The starting design is a helical minibinder of 63 residues that lays two helices against the ribonuclease P protein component from Verrucomicrobiota.

Target sequence: MSACADLDFPRARRLTRPAEFVRVKRDGRTEKGRLLTLGALVVADSLRFRAGFVTSKRVGGAVVRNRIRRQLREIVRRHQGELRDGVWLVVVARPAAARVGLGALEDEWLRLATRASILAARWPD

Starting binder: NNMTLEEQIARQRRRIAEFWEWGEDMLEMMDAEGDYENRREFKALLMKAYREMNAELAALEAQ

Computed backbone of the complex, before any changes:
């Protein structure tokens, strides 16, 4: 119930504009794994993080793609207190993501986020 | 890194190819979401960036 006030993933926290995706790809870092590709761009330390979630048709049909996007949003929401400020990130699900559960996606997300240097220490309240 | 000119050219060619492949994945996502207005804008931005990256490659090749 409490302590997770920022676990919602509102629209203001989403990357939705074409120019934003292009900017992350051109100016950011790309970390690739078996299940996911993570693009990350630090834009300003004072801004809250924003995230976009992408699945291609190669991942599966609409139901599968929607499930994977929901799972990825949950993973980022769960760890948002650990993300540094001013990060724009784009999480792309690769076809293998359709054949694994939430735990495997989360493990890879954490590995890629660590490699991209976008995790920060959390402050105790 | 002290890359040779030939290595810089090869890297830029790889960057261009990877950028285009990524762009196609994004277009497929926009198709899957039914977001055709953003798709059209994204395609225009993708083409612009692609031309710019190729101009950078041409500048390297002219050295």
């Amino acid at each position: 119930m409490s302590a997770c006030a920022d676990l919602d993933f509102p629209r203001a926290r989403r990357l939705t504009r074409p120019a934003e995706f292009v900017r992350v790809k051109r100016d950011g870092r790309t970390e690739k794994g078996r299940l996911l590709t993570l693009g990350a761009l630090v834009v300003a330390d004072s801004l809250r993080f924003r995230a976009g979630f992408v699945t291609s048709k190669r991942v599966g049909g609409a139901v599968v793609r929607n499930r994977i996007r929901r799972q990825l949003r949950e993973i980022v929401r769960r760890h948002q207190g650990e993300l540094r400020d001013g990060v724009w990130l784009v999480v792309v699900a690769r076809p293998a993501a359709a054949r694994v559960g939430l735990g495997a996606l989360e493990d890879e997300w954490l590995r890629l986020a660590t490699r991209a240097s976008i995790l920060a220490a959390r402050w105790p309240d | 890194n002290n890359m040779t000119l030939e290595e810089q050219i090869a890297r830029q060619r790889r960057r261009i190819a990877e950028f285009w492949e990524w762009g196609e994945d994004m277009l497929e996502m926009m198709d899957a979401e039914g977001d055709y207005e953003n798709r059209r804008e994204f395609k225009a931005l993708l083409m612009k960036a692609y031309r710019e990256m190729n101009a950078e490659l041409a500048a390297l090749e002219a050295q």

From binder helix 1, Phe19, Trp22, Met26 and Met29 cover a patch formed by target Phe21, Val22, Lys25 and Val54. From helix 2, Phe42, Leu45 and their neighbours gather around target Pro18. At the edges, binder Asp25, Glu33 and Glu52 form salt bridges with target Arg58, Arg69 and Arg26, respectively.

All complexes here are computed models, and the binding outcomes are predictions drawn from them. Each mutant carries substitutions in the binder and is compared with the parent sequence, the best design up to that point.

## Mutant 1: W22H, E28D, L45A

Together, W22H, E28D and L45A reduce predicted binding. The mutant cannot be placed reliably on the target. Removing the large Trp22 ring from target Phe21, Val22 and Lys25 may be costly, as may shortening Leu45 beside target Pro18 and Ala19, but the effects are not separated.

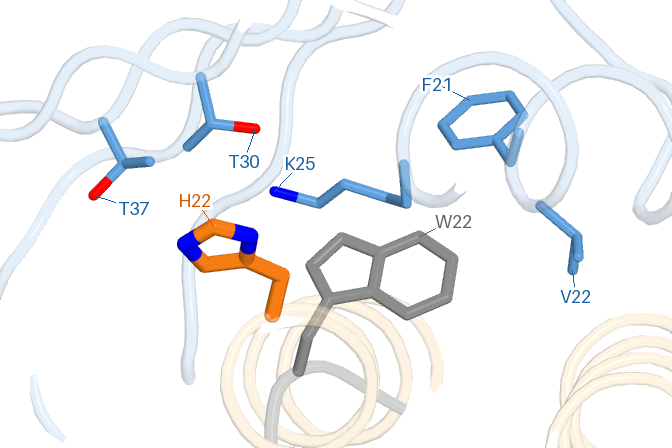
W22H is shown near target Phe21, Val22 and Lys25, with the old side chain gray, the new one orange and target residues blue. In every panel, a dashed line is a polar contact in that particular model; the discussion ignores those that don't recur across predictions.

## Mutant 2: E28D

On its own, E28D outperforms the parent sequence in silico. Glu28 in helix 1 only grazes target Ser56 and Lys57, whereas aspartate settles against Ser56. The same charge on a shorter side chain seems to fit this loop better, which suggests that the previous loss comes from the other substitutions. E28D is carried forward.

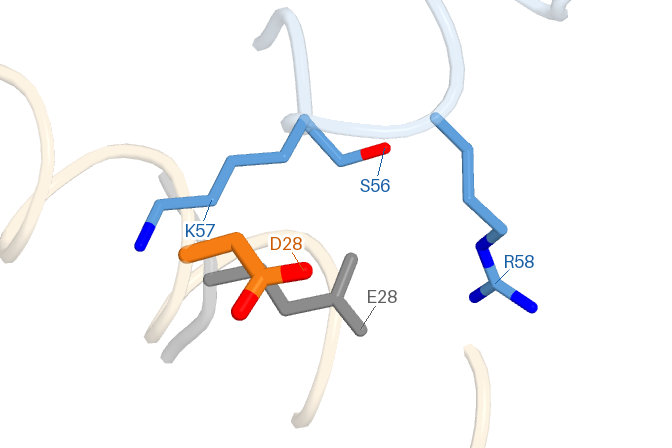
E28D lies beside target Ser56, Lys57 and Arg58.

## Mutant 3: W22F

W22F brings a large predicted gain. Phenylalanine keeps the tryptophan's contacts with target Phe21 and Lys25 but trades Val22 for Val90, on a target strand. Binder Glu21 also gains a salt bridge to target Lys32. The smaller ring probably seats more snugly between the target's helix and sheet. W22F joins the parent sequence.

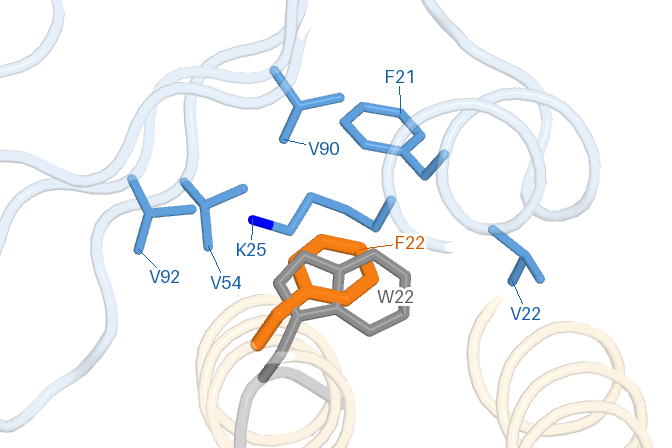
W22F appears among target Phe21, Val22, Lys25, Val90 and Val92.

## Mutant 4: F19E

With F19E, predicted binding is greatly reduced. Phe19 in helix 1 rests against target Val22, Lys25 and Arg26, and the mutant yields no dependable complex. Although glutamate complements the basic residues in charge, their long hydrocarbon stems and the valine may be better served by a broad nonpolar ring.

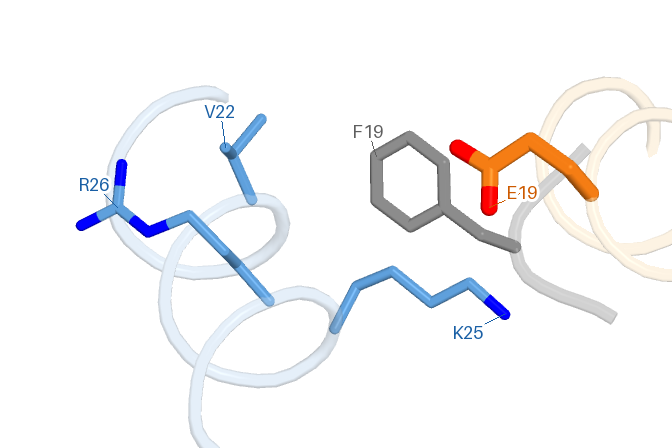
F19E is drawn with target Val22, Lys25 and Arg26.

## Mutant 5: F22Y, A49L, E52P

The combination of F22Y, A49L and E52P underperforms severely in silico. Its position on the target is uncertain, so any explanation is tentative. Tyrosine adds a hydroxyl near target Val90, leucine adds bulk near target Val22 and Arg26, and proline removes the acid paired with Arg26 while possibly distorting helix 2.

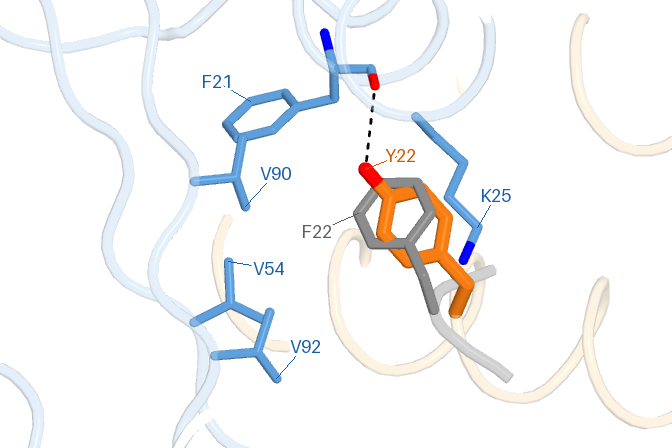
F22Y is shown with target Phe21, Lys25, Val90 and Val92.

## Mutant 6: M53E

M53E leaves predicted binding essentially unchanged. In helix 2, methionine's contact with target Arg26 becomes a salt bridge, and binder Phe22 reaches target Val92. However, binder Glu56 loses its own bridge to Arg26, so one ion pair may simply replace another. Met53 stays.

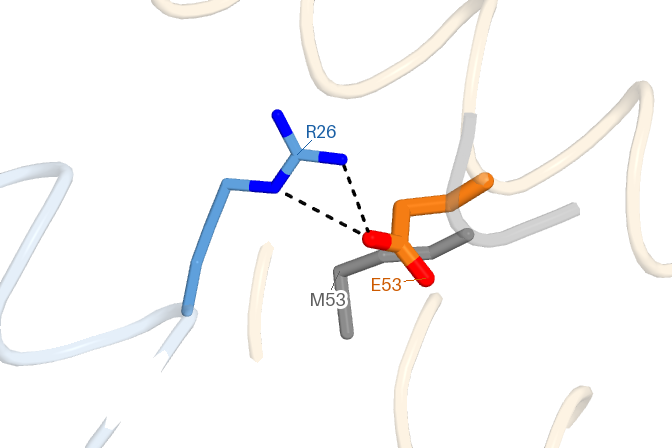
M53E sits next to target Arg26.

## Mutant 7: D31N, A32G, A49I

Combining D31N, A32G and A49I causes a large predicted loss. Binder positions 31 and 32 both let go of target Lys57, and glycine may destabilize helix 1. Ile49 engages target Val22 and Arg26, but binder Phe19 loses those same partners, suggesting competition for space. The bridge from binder Glu21 to target Lys32 also disappears. No single substitution can be blamed.

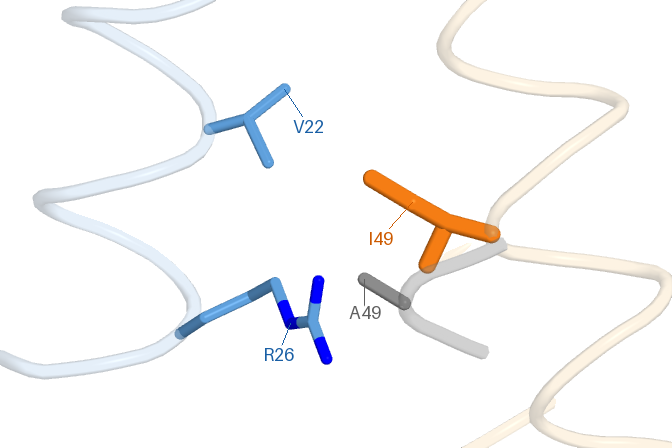
A49I is seen beside target Val22 and Arg26.

## Mutant 8: D25Y

D25Y performs about as well as the parent sequence in silico. Tyrosine gives up the aspartate's hydrogen bond to target Ser56 and salt bridge to Arg58, lying instead across those residues, Val92 and Pro95. Binder Glu24 and Asp28 now pair with Arg58, while Asp28 leaves target Ser56 and Lys57. These exchanges appear to cancel, and D25Y is not kept.

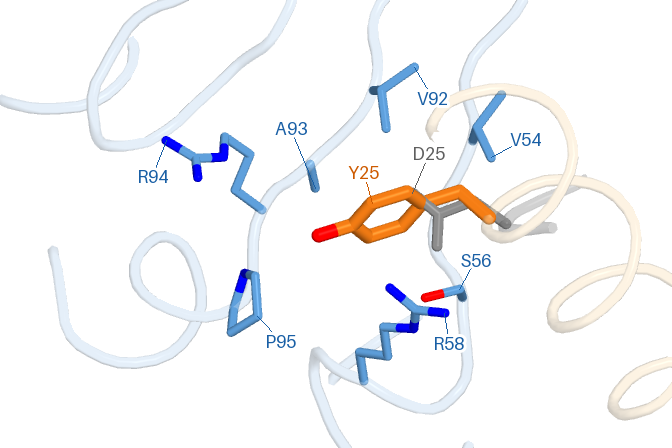
D25Y is surrounded by target Ser56, Arg58, Val92 and Pro95.

## Mutant 9: D25V, M30Y, L46F

When D25V, M30Y and L46F are introduced together, predicted binding improves. Each new side chain makes only glancing contact: Val25 with target Val54, Ser56 and Val92, Tyr30 with target Pro18 and Phe21, and Phe46, like the leucine before it, with target Val22. Binder Phe22 adds target Val92, while the polar contacts of Asp25 and the bridge from binder Asp31 to target Lys57 vanish. The contacts do not clearly explain the gain, and all three substitutions are carried forward as a set.

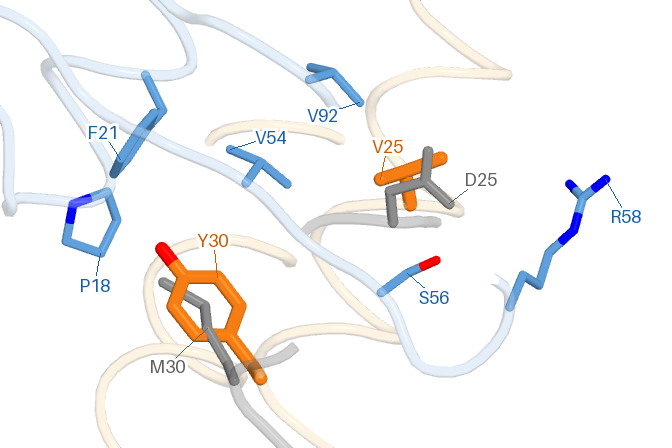
D25V and M30Y are shown with target Pro18, Phe21, Val54, Ser56 and Val92.

## Mutant 10: M26Q, F46Y, E52R

The mutant bearing M26Q, F46Y and E52R underperforms in silico. Gln26 retains target Phe21 but loses Val54, Tyr46 remains peripheral, and Arg52 cannot keep the salt bridge to target Arg26. Binder Phe19 and Met53 also slip away from target Val22 and Arg26, respectively. Either a polar amide in the hydrophobic patch or the charge reversal could contribute.

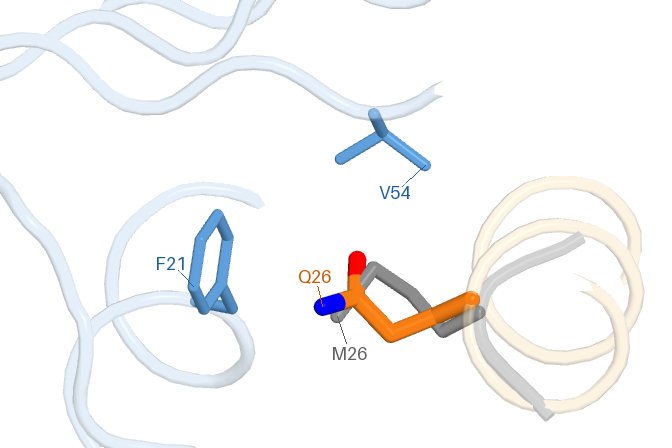
M26Q appears with target Phe21 and Val54.

## Mutant 11: M29N

After M29N, predicted binding is much the same. Asparagine preserves the contacts with target Val54 and Thr55 and adds a hydrogen bond to the Thr55 backbone, while binder Ala32 picks up target Arg65. These additions may offset the smaller nonpolar surface. The parent sequence keeps Met29.

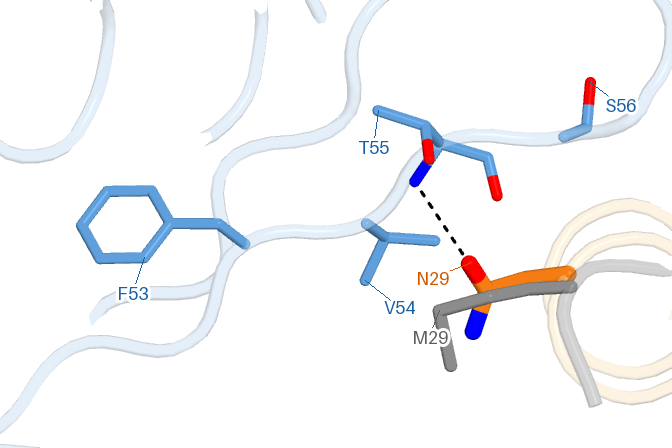
M29N lies along target Phe53, Val54, Thr55 and Ser56.

## Mutant 12: R15K

R15K is roughly neutral in silico and is not adopted. Arg15 in helix 1 donates a hydrogen bond to the backbone of target Arg26, but also brings two positive charges close together. Lysine hardly reaches that residue, plausibly giving up attraction and repulsion alike.

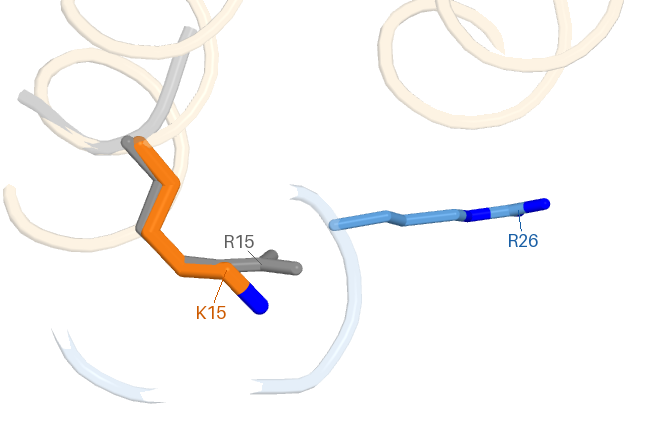
R15K is drawn near target Arg26.

## Mutant 13: D28Y

D28Y produces a predicted loss. Asp28 forms hydrogen bonds with target Ser56 and the Lys57 backbone, whereas tyrosine merely leans on Lys57. Binder Met29 and Ala32 also lose target Thr55 and Lys57, respectively. The ring seems unable to reproduce the close polar fit of a short carboxylate.

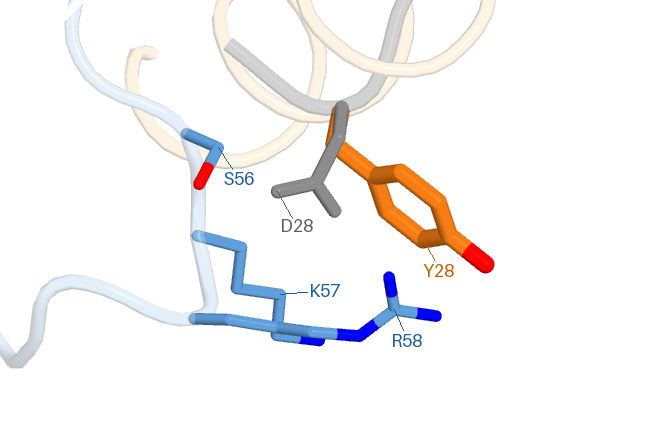
D28Y is shown beside target Ser56, Lys57 and Arg58.

## Mutant 14: A32W

A32W sharply reduces predicted binding. Alanine, late in helix 1, tucks against target Lys57, but tryptophan finds no lasting partner, and binder Met29 loses target Thr55. There is probably too little room for the ring unless the helix shifts away from the loop.

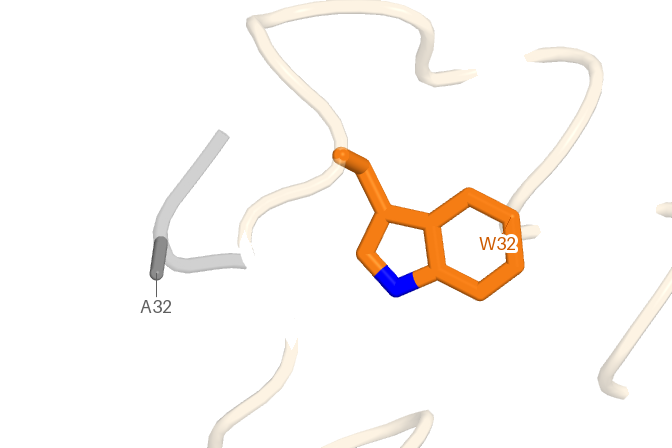
A32W is shown with the old binder laid onto the new pose and no target residue close enough to draw.

## Mutant 15: F19I, F22Y, M26L

F19I, F22Y and M26L jointly underperform the parent sequence in silico. Ile19 holds target Lys25 but loses Val22 and Arg26. Tyr22 gains a hydrogen bond to the target Phe21 backbone but leaves Val90 and Val92, while Leu26 keeps the methionine's partners. Thinner coverage of the target's valines is a likely cause, although no substitution is tested alone.

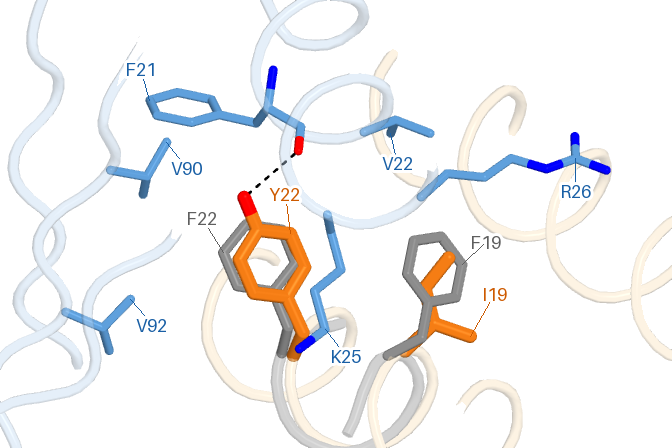
F22Y and F19I appear with target Phe21, Val22, Lys25, Arg26, Val90 and Val92.

## Mutant 16: M26F

For M26F, the result is a large predicted loss. Phe26 keeps target Phe21 and Val54 and extends to Val90, but binder Phe22, one helical turn away, loses both Val90 and Val92. The rigid new ring apparently crowds out its neighbour, illustrating how an added contact can cost a more useful one.

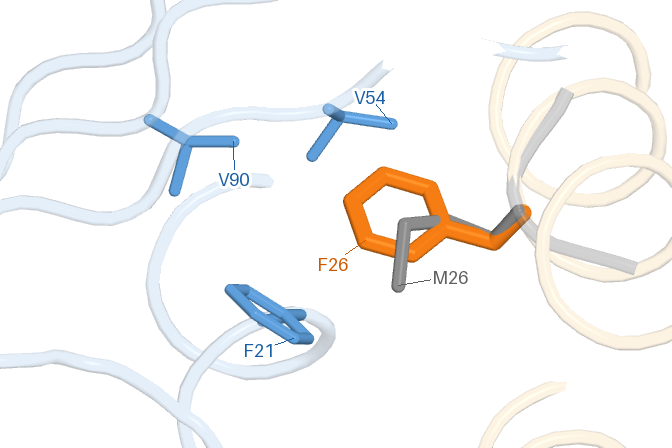
M26F sits among target Phe21, Val54 and Val90.

## Mutant 17: D31Q

D31Q makes no appreciable difference to predicted binding. In the current parent sequence, Asp31 only brushes target Lys57, and glutamine makes no persistent contact. There seems to be little to lose here, and Asp31 stays.

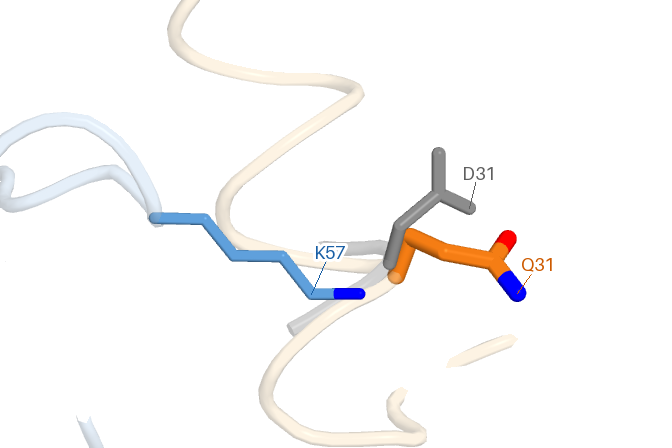
D31Q is drawn with target Lys57.

## Mutant 18: F22W, D28Y, A32D

With F22W, D28Y and A32D, predicted binding falls steeply. Trp22 returns to target Val22 at the expense of Val90 and Val92, and Tyr28 abandons target Ser56 and Lys57 for Arg65. Asp32 bridges to target Arg65 and Arg69, but binder Glu33 loses Arg69. Both Trp22 and Tyr28 are disfavored in single comparisons, and the new ion pairs apparently fail to compensate.

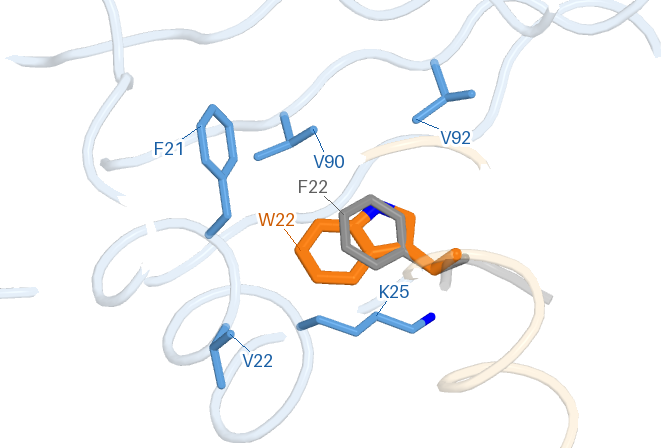
F22W is seen with target Phe21, Val22, Lys25, Val90 and Val92.

## Mutant 19: E52D

E52D is on a par with the parent sequence in silico and is not retained. The shorter acid in helix 2 no longer bridges to target Arg26, which suggests that this ion pair contributes little.

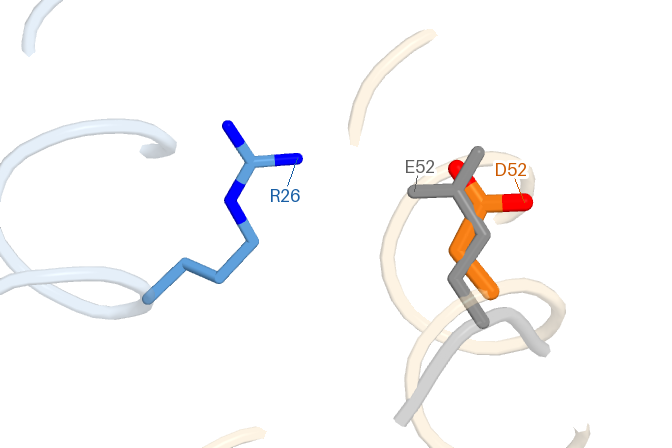
E52D appears near target Arg26.

## What the target favors

The best design overall is mutant 9, which carries W22F, D25V, E28D, M30Y and L46F. It far outperforms the starting design in silico, and its interface is modelled with confidence.

Final binder: NNMTLEEQIARQRRRIAEFWEFGEVMLDMYDAEGDYENRREFKALFMKAYREMNAELAALEAQ

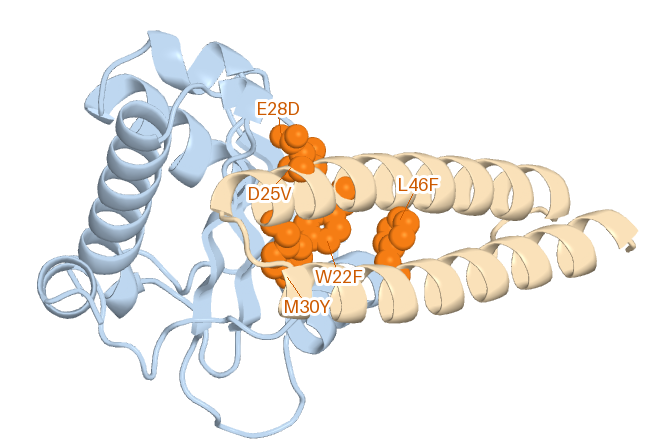
The final complex shows the target in pale blue and the binder in pale orange, with side chains that differ from the start as orange spheres.

The predictions favor a closely fitted hydrophobic centre on binder helix 1. Phe19 spans target Val22, Lys25 and Arg26, Phe22 reaches past target Phe21 to Val90 and Val92, and flexible Met26 covers target Val54 without displacing Phe22. Beside the target's Ser56 and Lys57 loop, short side chains are preferred: Asp28 for hydrogen bonding and Ala32 for close approach.

In the model, binder Phe42 and Leu45 supply nonpolar cover for target Pro18, and Glu33 pairs with target Arg65 and Arg69, although none is varied alone. Binder Val25, Tyr30 and Phe46 are supported only as a group, while positions 15, 29, 31, 52 and 53 tolerate the single substitutions tried.

The predictions argue against an acid at binder position 19, a larger or more polar ring at 22, and aromatic bulk at 26, 28 or 32. Although the target surface is basic, new salt bridges do not reliably improve predicted binding, and the favored designs are those that preserve the fit of Phe19 and Phe22.